The target, an alpha/beta hydrolase family protein from Actinomycetes: MRARRRCRSGGQGVDRVLVVGWSYGAFVAAHWASRNPDRAVGAVLVEGAQPYDWMDEAMEARIRKLFKRLGWFTPLLRPTGLTPRLSAAQQADCNIELGWLARESELGPVLDNIAVPARYVVASGSSFGSKGDEQERIRAGLDAVTVRNPNIQISAKVASNHDHILRKDFRAVADAAREVAALDQEVSSI

The starting design, a 65-residue minibinder: MKFTLVYDPDDDSFLTRHEDPDGRPIILYGQGISRAEAERIARRFAEEYGATLRLVDADELEALR

The two are predicted to dock like this:
């Protein structure tokens, strides 16, 4: 009775990738891991890809107005060649699309379909984050994801804000990546 | 053309490729971050994880999207 049956020659030959995404990159990483379970070691999602229904028509209108105002200065820079390639309207469209795609009805199924280890690193934000129930609703939505899909866990809630986590909490990010990598090595060693 | 960090100024996106000690590729991706911040993230992640920055081909970048 031997494990000789091991598929030694049946290996994929394709490198499996651990993906770490920040902010919008976390959204991309989550979608990629959901669609590519045979190529993903796992994902680390840093301060992003958190399902929350913050986008609505009023918020969309505010975003378009903000970027329209920013676009008033773009023509002054065109003769210099320093003008960004995306127009203010295109930048607004990208932000609005992200907001709609982050809604629970869109992102929830993506997260539920992740079949590889995924770890969140998020700001727990007690500093200026005492803004009513928004943080509690985001936290509850994320907790619900981890209950529905055991592949997904919160690796760290750091006492930081969004800006600080991208600049200072690299150990928490690295630890989350190690958690994912260790789970893959356990599978591979069998 | 190969780079240790691919930065796109059009949307402030960055991508790096690291390898862990076992040779496993690790892809870092972010958007809305300046080039200087992206370089810091790539360096600090390598230090904290114990990973090595690897050259990224432009074709490999497109294949990852």

The site centred on a target strand running from Val17 to Trp22. The binder laid its third strand alongside it, with Pro25, Ile27 and Tyr29 making backbone hydrogen bonds to target Leu18, Val20 and Trp22. Next to this pairing, the binder's first helix used Ile41, Arg44, Phe45, Glu48 and Tyr49 to cover a helical face of the target from Phe170 to Arg178. All structures and effects described here were computational predictions, and none was confirmed by experiment.

Each variant was made from the best design so far, called the template, and was judged against it.

R24V/P25Y was predicted to be detrimental to binding, relative to the starting template. Binder Arg24 had rested against target Val41 and formed a salt bridge with Asp184, while binder Pro25 had touched target Val17 and paired with the backbone of Leu18. Valine cannot make that salt bridge, and tyrosine needs much more room than proline. Either could have mattered, but the variant could not be placed reliably on the target, so there were no new contacts to inspect.

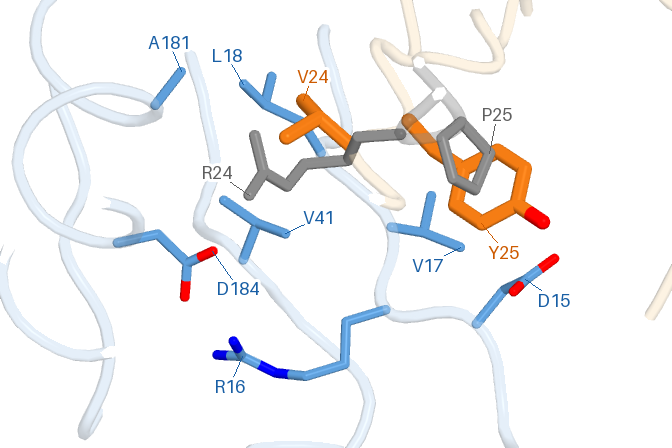
R24V/P25Y laid onto the template's pose near target Val17, Leu18, Val41 and Asp184, with old side chains in gray, new ones in orange and target residues in blue. Dashes in these pictures mark polar contacts in a single prediction; only those that persist from model to model count as bonds in the text.

Consider F14L, which lowered the predicted affinity. Phe14, on the binder's second strand, had no consistent contact with the target, yet the leucine variant lacked a dependable binding pose. The contacts did not explain the loss, although the ring may have helped to support the binder's own fold.

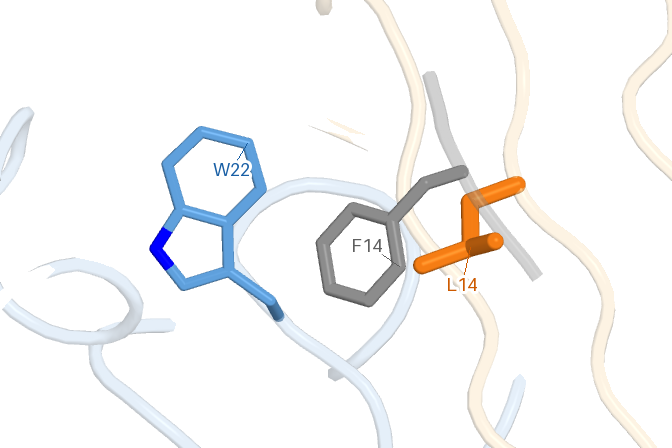
F14L, shown with target Trp22.

When D22S was put into the binder, modelled affinity held about level. Asp22, in a binder loop, had made a hydrogen bond to target Gln185, whereas serine found no lasting partner. That bond was apparently worth little, as is common where water can take the place of a polar partner. The template stayed as it was.

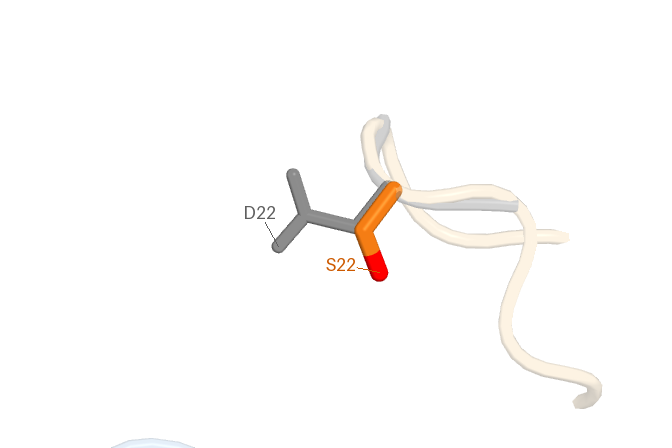
D22S, with the old binder laid onto the new pose and no target residue near enough to draw.

Computed affinity following P25D/I41L turned out lower. Binder Pro25 had sat against target Val17, and Ile41, on the first helix, against target Trp22 and Phe170. No trustworthy pose emerged for the variant. A charge beside a nonpolar valine could have been costly, as could leucine's different branching between aromatic rings, but the two effects could not be separated.

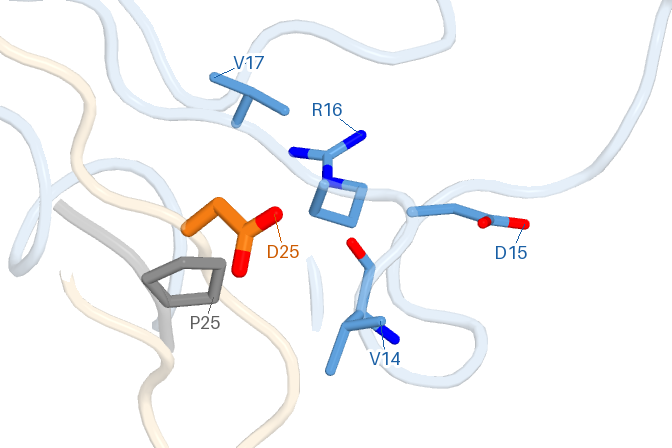
P25D beside target Val14, Asp15, Arg16 and Val17.

The Y49E mutant was classified as affinity-reducing in the prediction. On the binder's first helix, Tyr49 had covered target Ala174, Ala177 and Arg178, with a backbone hydrogen bond to the arginine. Glutamate might seem a natural partner for Arg178, but the variant's placement became uncertain. Small alanines leave a shallow nonpolar surface, which a broad ring probably covered better than a carboxylate could.

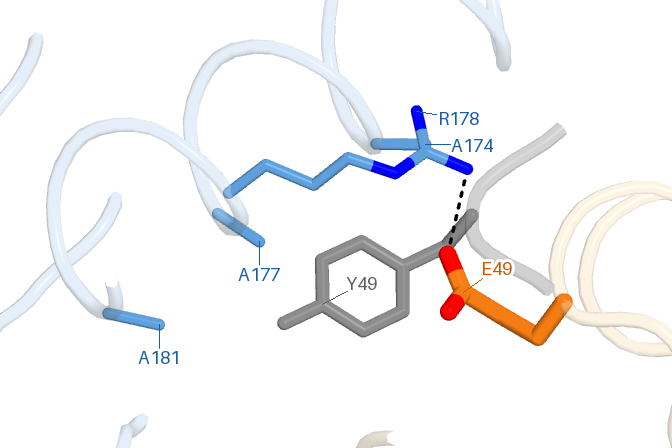
Y49E beside target Ala174, Ala177, Arg178 and Ala181.

R44L was expected to be roughly neutral for binding. Leucine leaned on target Phe170 as the binder's arginine had, suggesting that this contact needed only the hydrocarbon part of the side chain. Nearby, binder Ile41 lost touch with Phe170. Binder Glu48 gained a contact with target Ala174 and a salt bridge to Arg178, but also approached the like-charged Asp175. These changes may have cancelled, and the mutation was not kept.

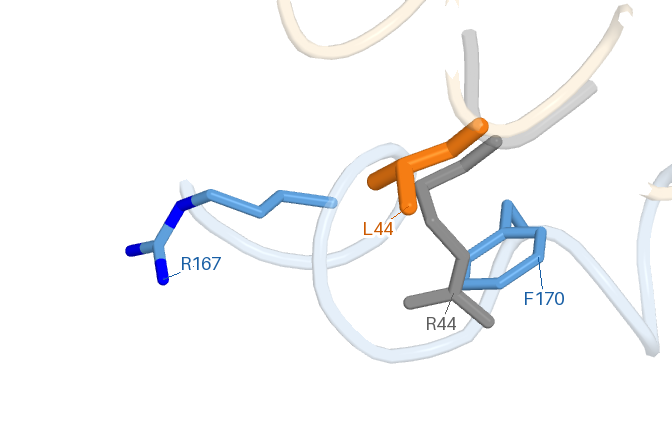
R44L near target Arg167 and Phe170, with the old binder laid onto the new pose.

Consider L15I/Y29F, which raised the predicted affinity. Binder position 15, on the second strand, had no regular target contact before or after. Phe29 preserved the tyrosine's backbone bonds to target Val20 and Trp22 and its contact with Gly25, and it also reached Val19. Removing the hydroxyl plausibly suited the ring to these nonpolar surroundings, though neither mutation was tested alone. This variant became the template.

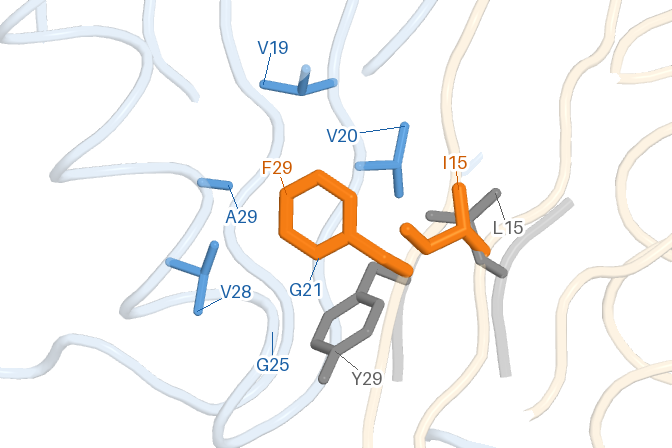
L15I/Y29F, shown with target Val19, Val20, Gly25, Val28 and Ala29.

When E19R was introduced, computed affinity fell sharply. Glu19, on the binder's second strand, had no settled partner, and arginine formed a salt bridge with target Asp15. Elsewhere, binder Glu37 gained a bridge to target Arg167 and binder Ile41 met target Leu166. However, binder Leu28 and Ile41 both left target Trp22, binder Phe29 left target Val19, and binder Arg40 came close to the like-charged Arg167. The lost nonpolar packing and added repulsion may have outweighed the new bridges.

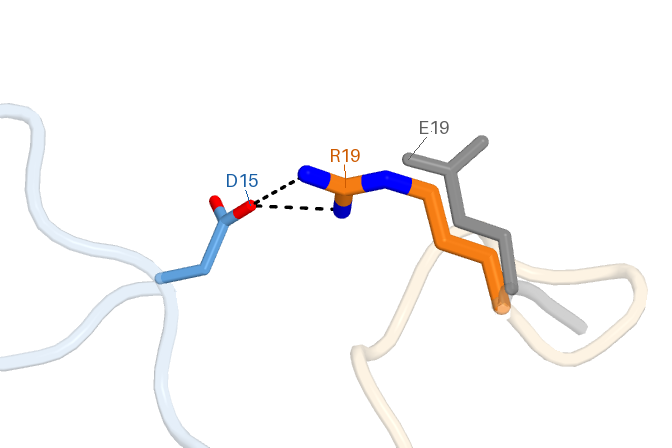
E19R beside target Asp15.

Predicted affinity following D11L/P25L turned out lower. In a binder loop, Asp11 had only grazed target Leu86, and Leu11 made no persistent contact. Binder Pro25 had lain against target Asp15 and Val17 and bonded to the backbone of Leu18, whereas Leu25 merely brushed Leu18. The binder shifted, gaining the bridge from Glu37 to target Arg167 but drawing Leu28 and Ile41 away from target Trp22. Looser strand pairing was a possible cause, though the loss could not be assigned to either mutation.

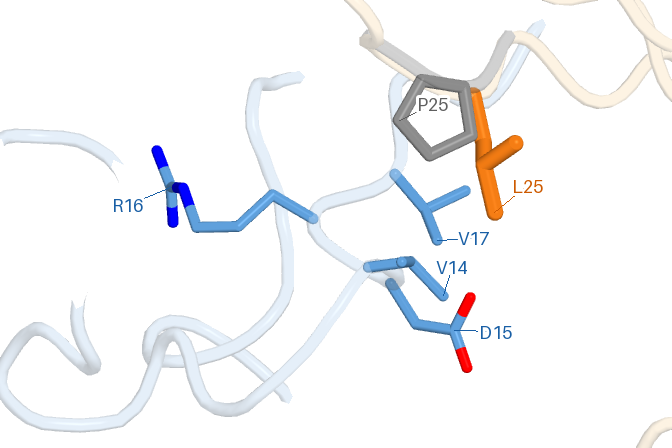
P25L beside target Val14, Asp15, Arg16 and Val17.

The I27V/E48A mutant was classed as strongly affinity-reducing in the modelling. Binder Val27 retained the backbone pairing and the contact with target Val17. Binder Ala48 still touched target Phe170 and Arg171 but could not form glutamate's salt bridge to Arg171. As the pose moved, binder Arg40 approached target Arg167 and binder Leu28 lost target Trp22. Removing an acid from beside this arginine-rich helix could have hurt, as could shortening the strand side chain.

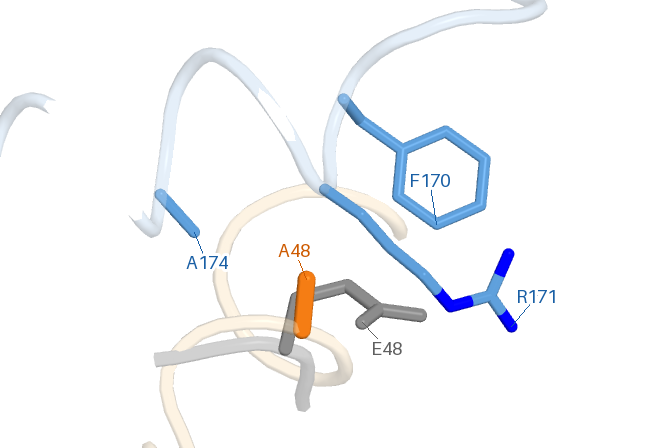
E48A beside target Phe170, Arg171 and Ala174.

E19R/P25L was predicted to be highly beneficial for binding. Binder Arg19 again bridged to target Asp15, and this time Leu25 kept the backbone bond to target Leu18. In a shifted pose, binder Phe14 met target Trp22 and Leu166, and binder Arg24 hydrogen-bonded to the backbone of target Ala181. In exchange, binder Leu28, Phe29 and Gln31 gave up packing against target Trp22, Val19 and Tyr24, respectively.

On this same template, E19R alone had done much worse, and P25L had done worse in the company of D11L. Leu25 therefore helped when Arg19 was present, perhaps because replacing the rigid proline let the strand adjust to the new salt bridge. Both mutations were carried forward.

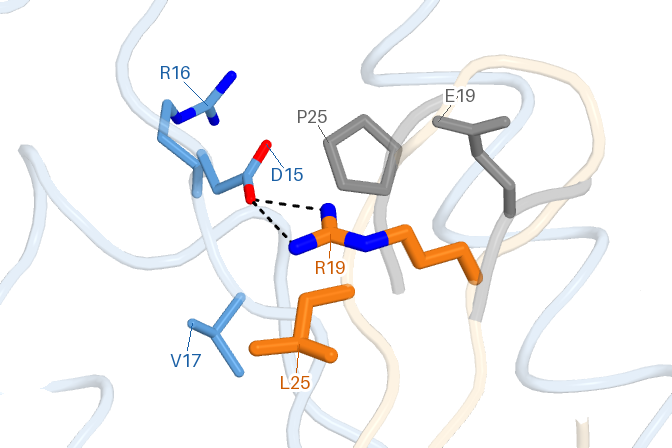
E19R/P25L beside target Asp15, Arg16 and Val17.

Consider D8L/F45R, which greatly lowered the expected affinity. Binder position 8, on the first strand, had no stable target contact in either form. Binder Phe45 had covered target Phe170 and Val173, but arginine kept only Phe170. The pose changed, with binder Arg24 trading target Ala181 for Gln185 and binder Arg40 losing its packing against target Arg167. Placing a charge on a hydrophobic patch was the more evident liability, although D8L may have contributed.

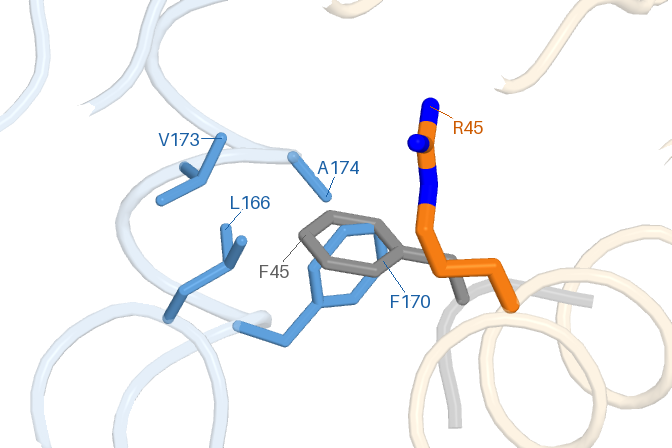
F45R beside target Leu166, Phe170, Val173 and Ala174.

When Q31D was put into the binder, predicted affinity rose. Gln31, on the third strand, had only skimmed target Trp22 and Tyr24. Aspartate formed a salt bridge with target Arg62 and rested against Leu66. The binder also repositioned so that its Asp8 and Asp11 paired with target Arg69 and its Val6 met target Phe73. A single added charge thus seemed to draw the binder onto a further helical surface, putting existing residues to use. This variant became the template.

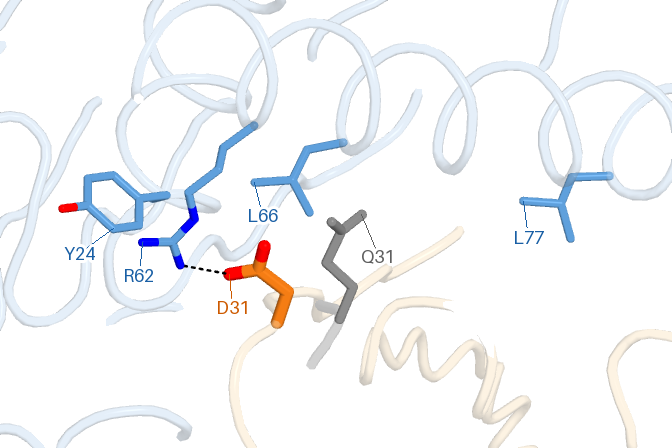
Q31D, shown with target Tyr24, Arg62, Leu66 and Leu77.

Modelled affinity following I27K/E62V turned out much lower. Binder Lys27 kept the backbone pairing and target Val17 but lost isoleucine's contact with target Leu77. On the binder's second helix, Val62 lost the contact that glutamate had made with target Trp72. The pose moved, breaking the bridges to target Arg69 and separating binder Val6 from target Phe73. Lysine was probably ill suited to a space between hydrophobic residues, but either mutation could have loosened this side of the interface.

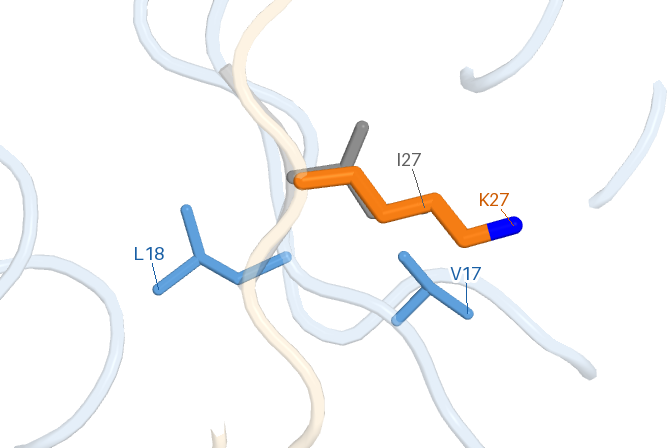
I27K near target Val17 and Leu18, with the old binder laid onto the new pose.

The I27V/F45L mutant was classified, by prediction, as severely affinity-reducing. Binder Ile27 had contacted target Val17 and Leu77, and binder Phe45 had contacted target Phe170 and Val173. With both side chains made smaller, no convincing bound arrangement was found. Staying hydrophobic was evidently not enough, and size or shape probably mattered at one or both positions.

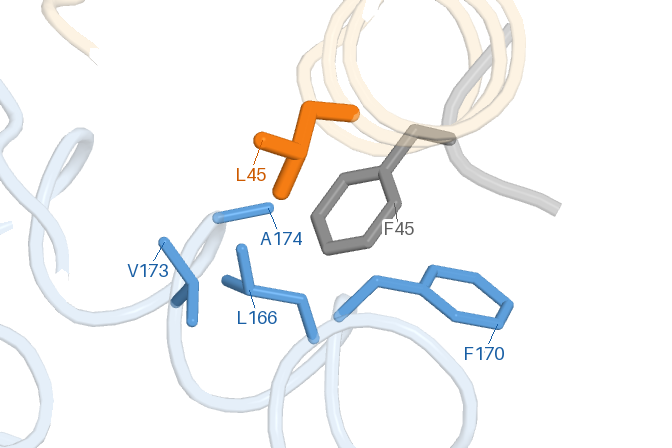
F45L beside target Leu166, Phe170, Val173 and Ala174.

L25K was predicted to be very detrimental to binding. In the template, binder Leu25 had nestled against target Val17 and Leu77 while bonding to the backbone of Leu18. Lysine touched Leu18 but kept none of those interactions. The shifted binder made some new contacts, including Asp31 with target Tyr24, but its Asp11, Phe14 and Arg17 parted from target Arg69, Trp22 and Leu77, respectively. Because this mutation came alone, it suggested that a charge at this nonpolar spot could unsettle both the strand pairing and more distant contacts.

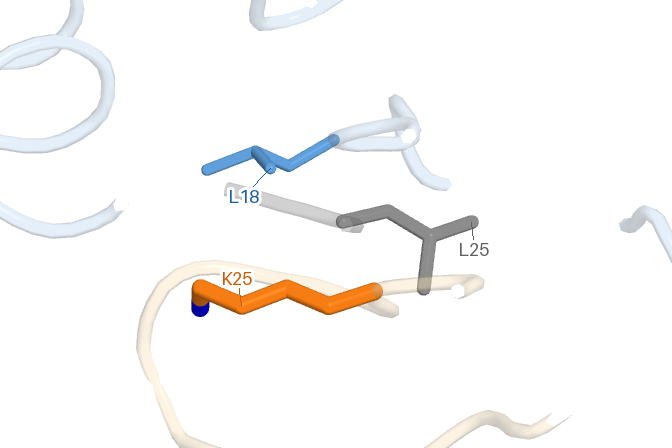
L25K near target Leu18, with the old binder laid onto the new pose.

The best design overall carried L15I/E19R/P25L/Y29F/Q31D. Its interface was modelled with confidence, and it was predicted to bind far better than the starting design.

Its sequence: MKFTLVYDPDDDSFITRHRDPDGRLIILFGDGISRAEAERIARRFAEEYGATLRLVDADELEALR

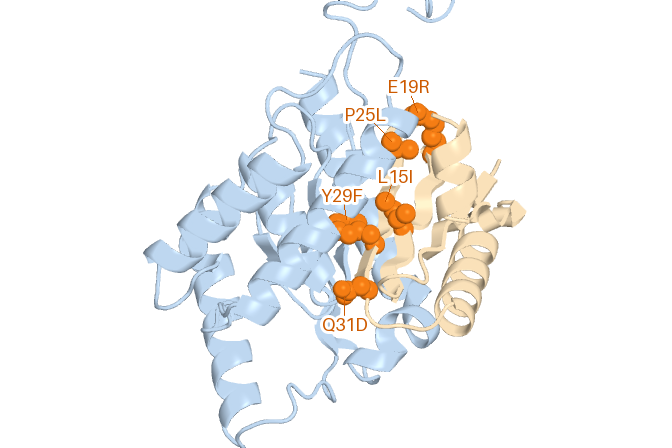
The whole final complex, with the target in pale blue, the binder in pale orange and the side chains that differ from the start as orange spheres.

The predictions favored a binder whose strand paired with the backbone of target Leu18, Val20 and Trp22 and carried hydrophobic side chains along it. Binder Leu25 and Ile27 covered target Val17 and Leu77, while binder Phe29 sat among target Val19, Gly25, Val28 and Ala29. On the binder's first helix, they favored keeping aromatic rings at position 45, against target Phe170 and Val173, and at position 49, against target Ala174. Around this core, the preferred design matched the target's charges, with binder Asp31 facing Arg62, Asp8 and Asp11 facing Arg69, and Glu48 facing Arg171 and Arg178. Binder Arg24 faced target Asp184, and binder Arg19 faced target Asp15, though Arg19 was favored only alongside Leu25.

Binder positions 22 and 44 tolerated the substitutions tried. The predictions disfavored variants that put charges at positions 25, 27, 45 or 49, or that trimmed Phe14, Ile27, Phe45 or Glu48, although several of those changes were seen only in pairs. They favored new salt bridges when the binder also extended its nonpolar contact with the target.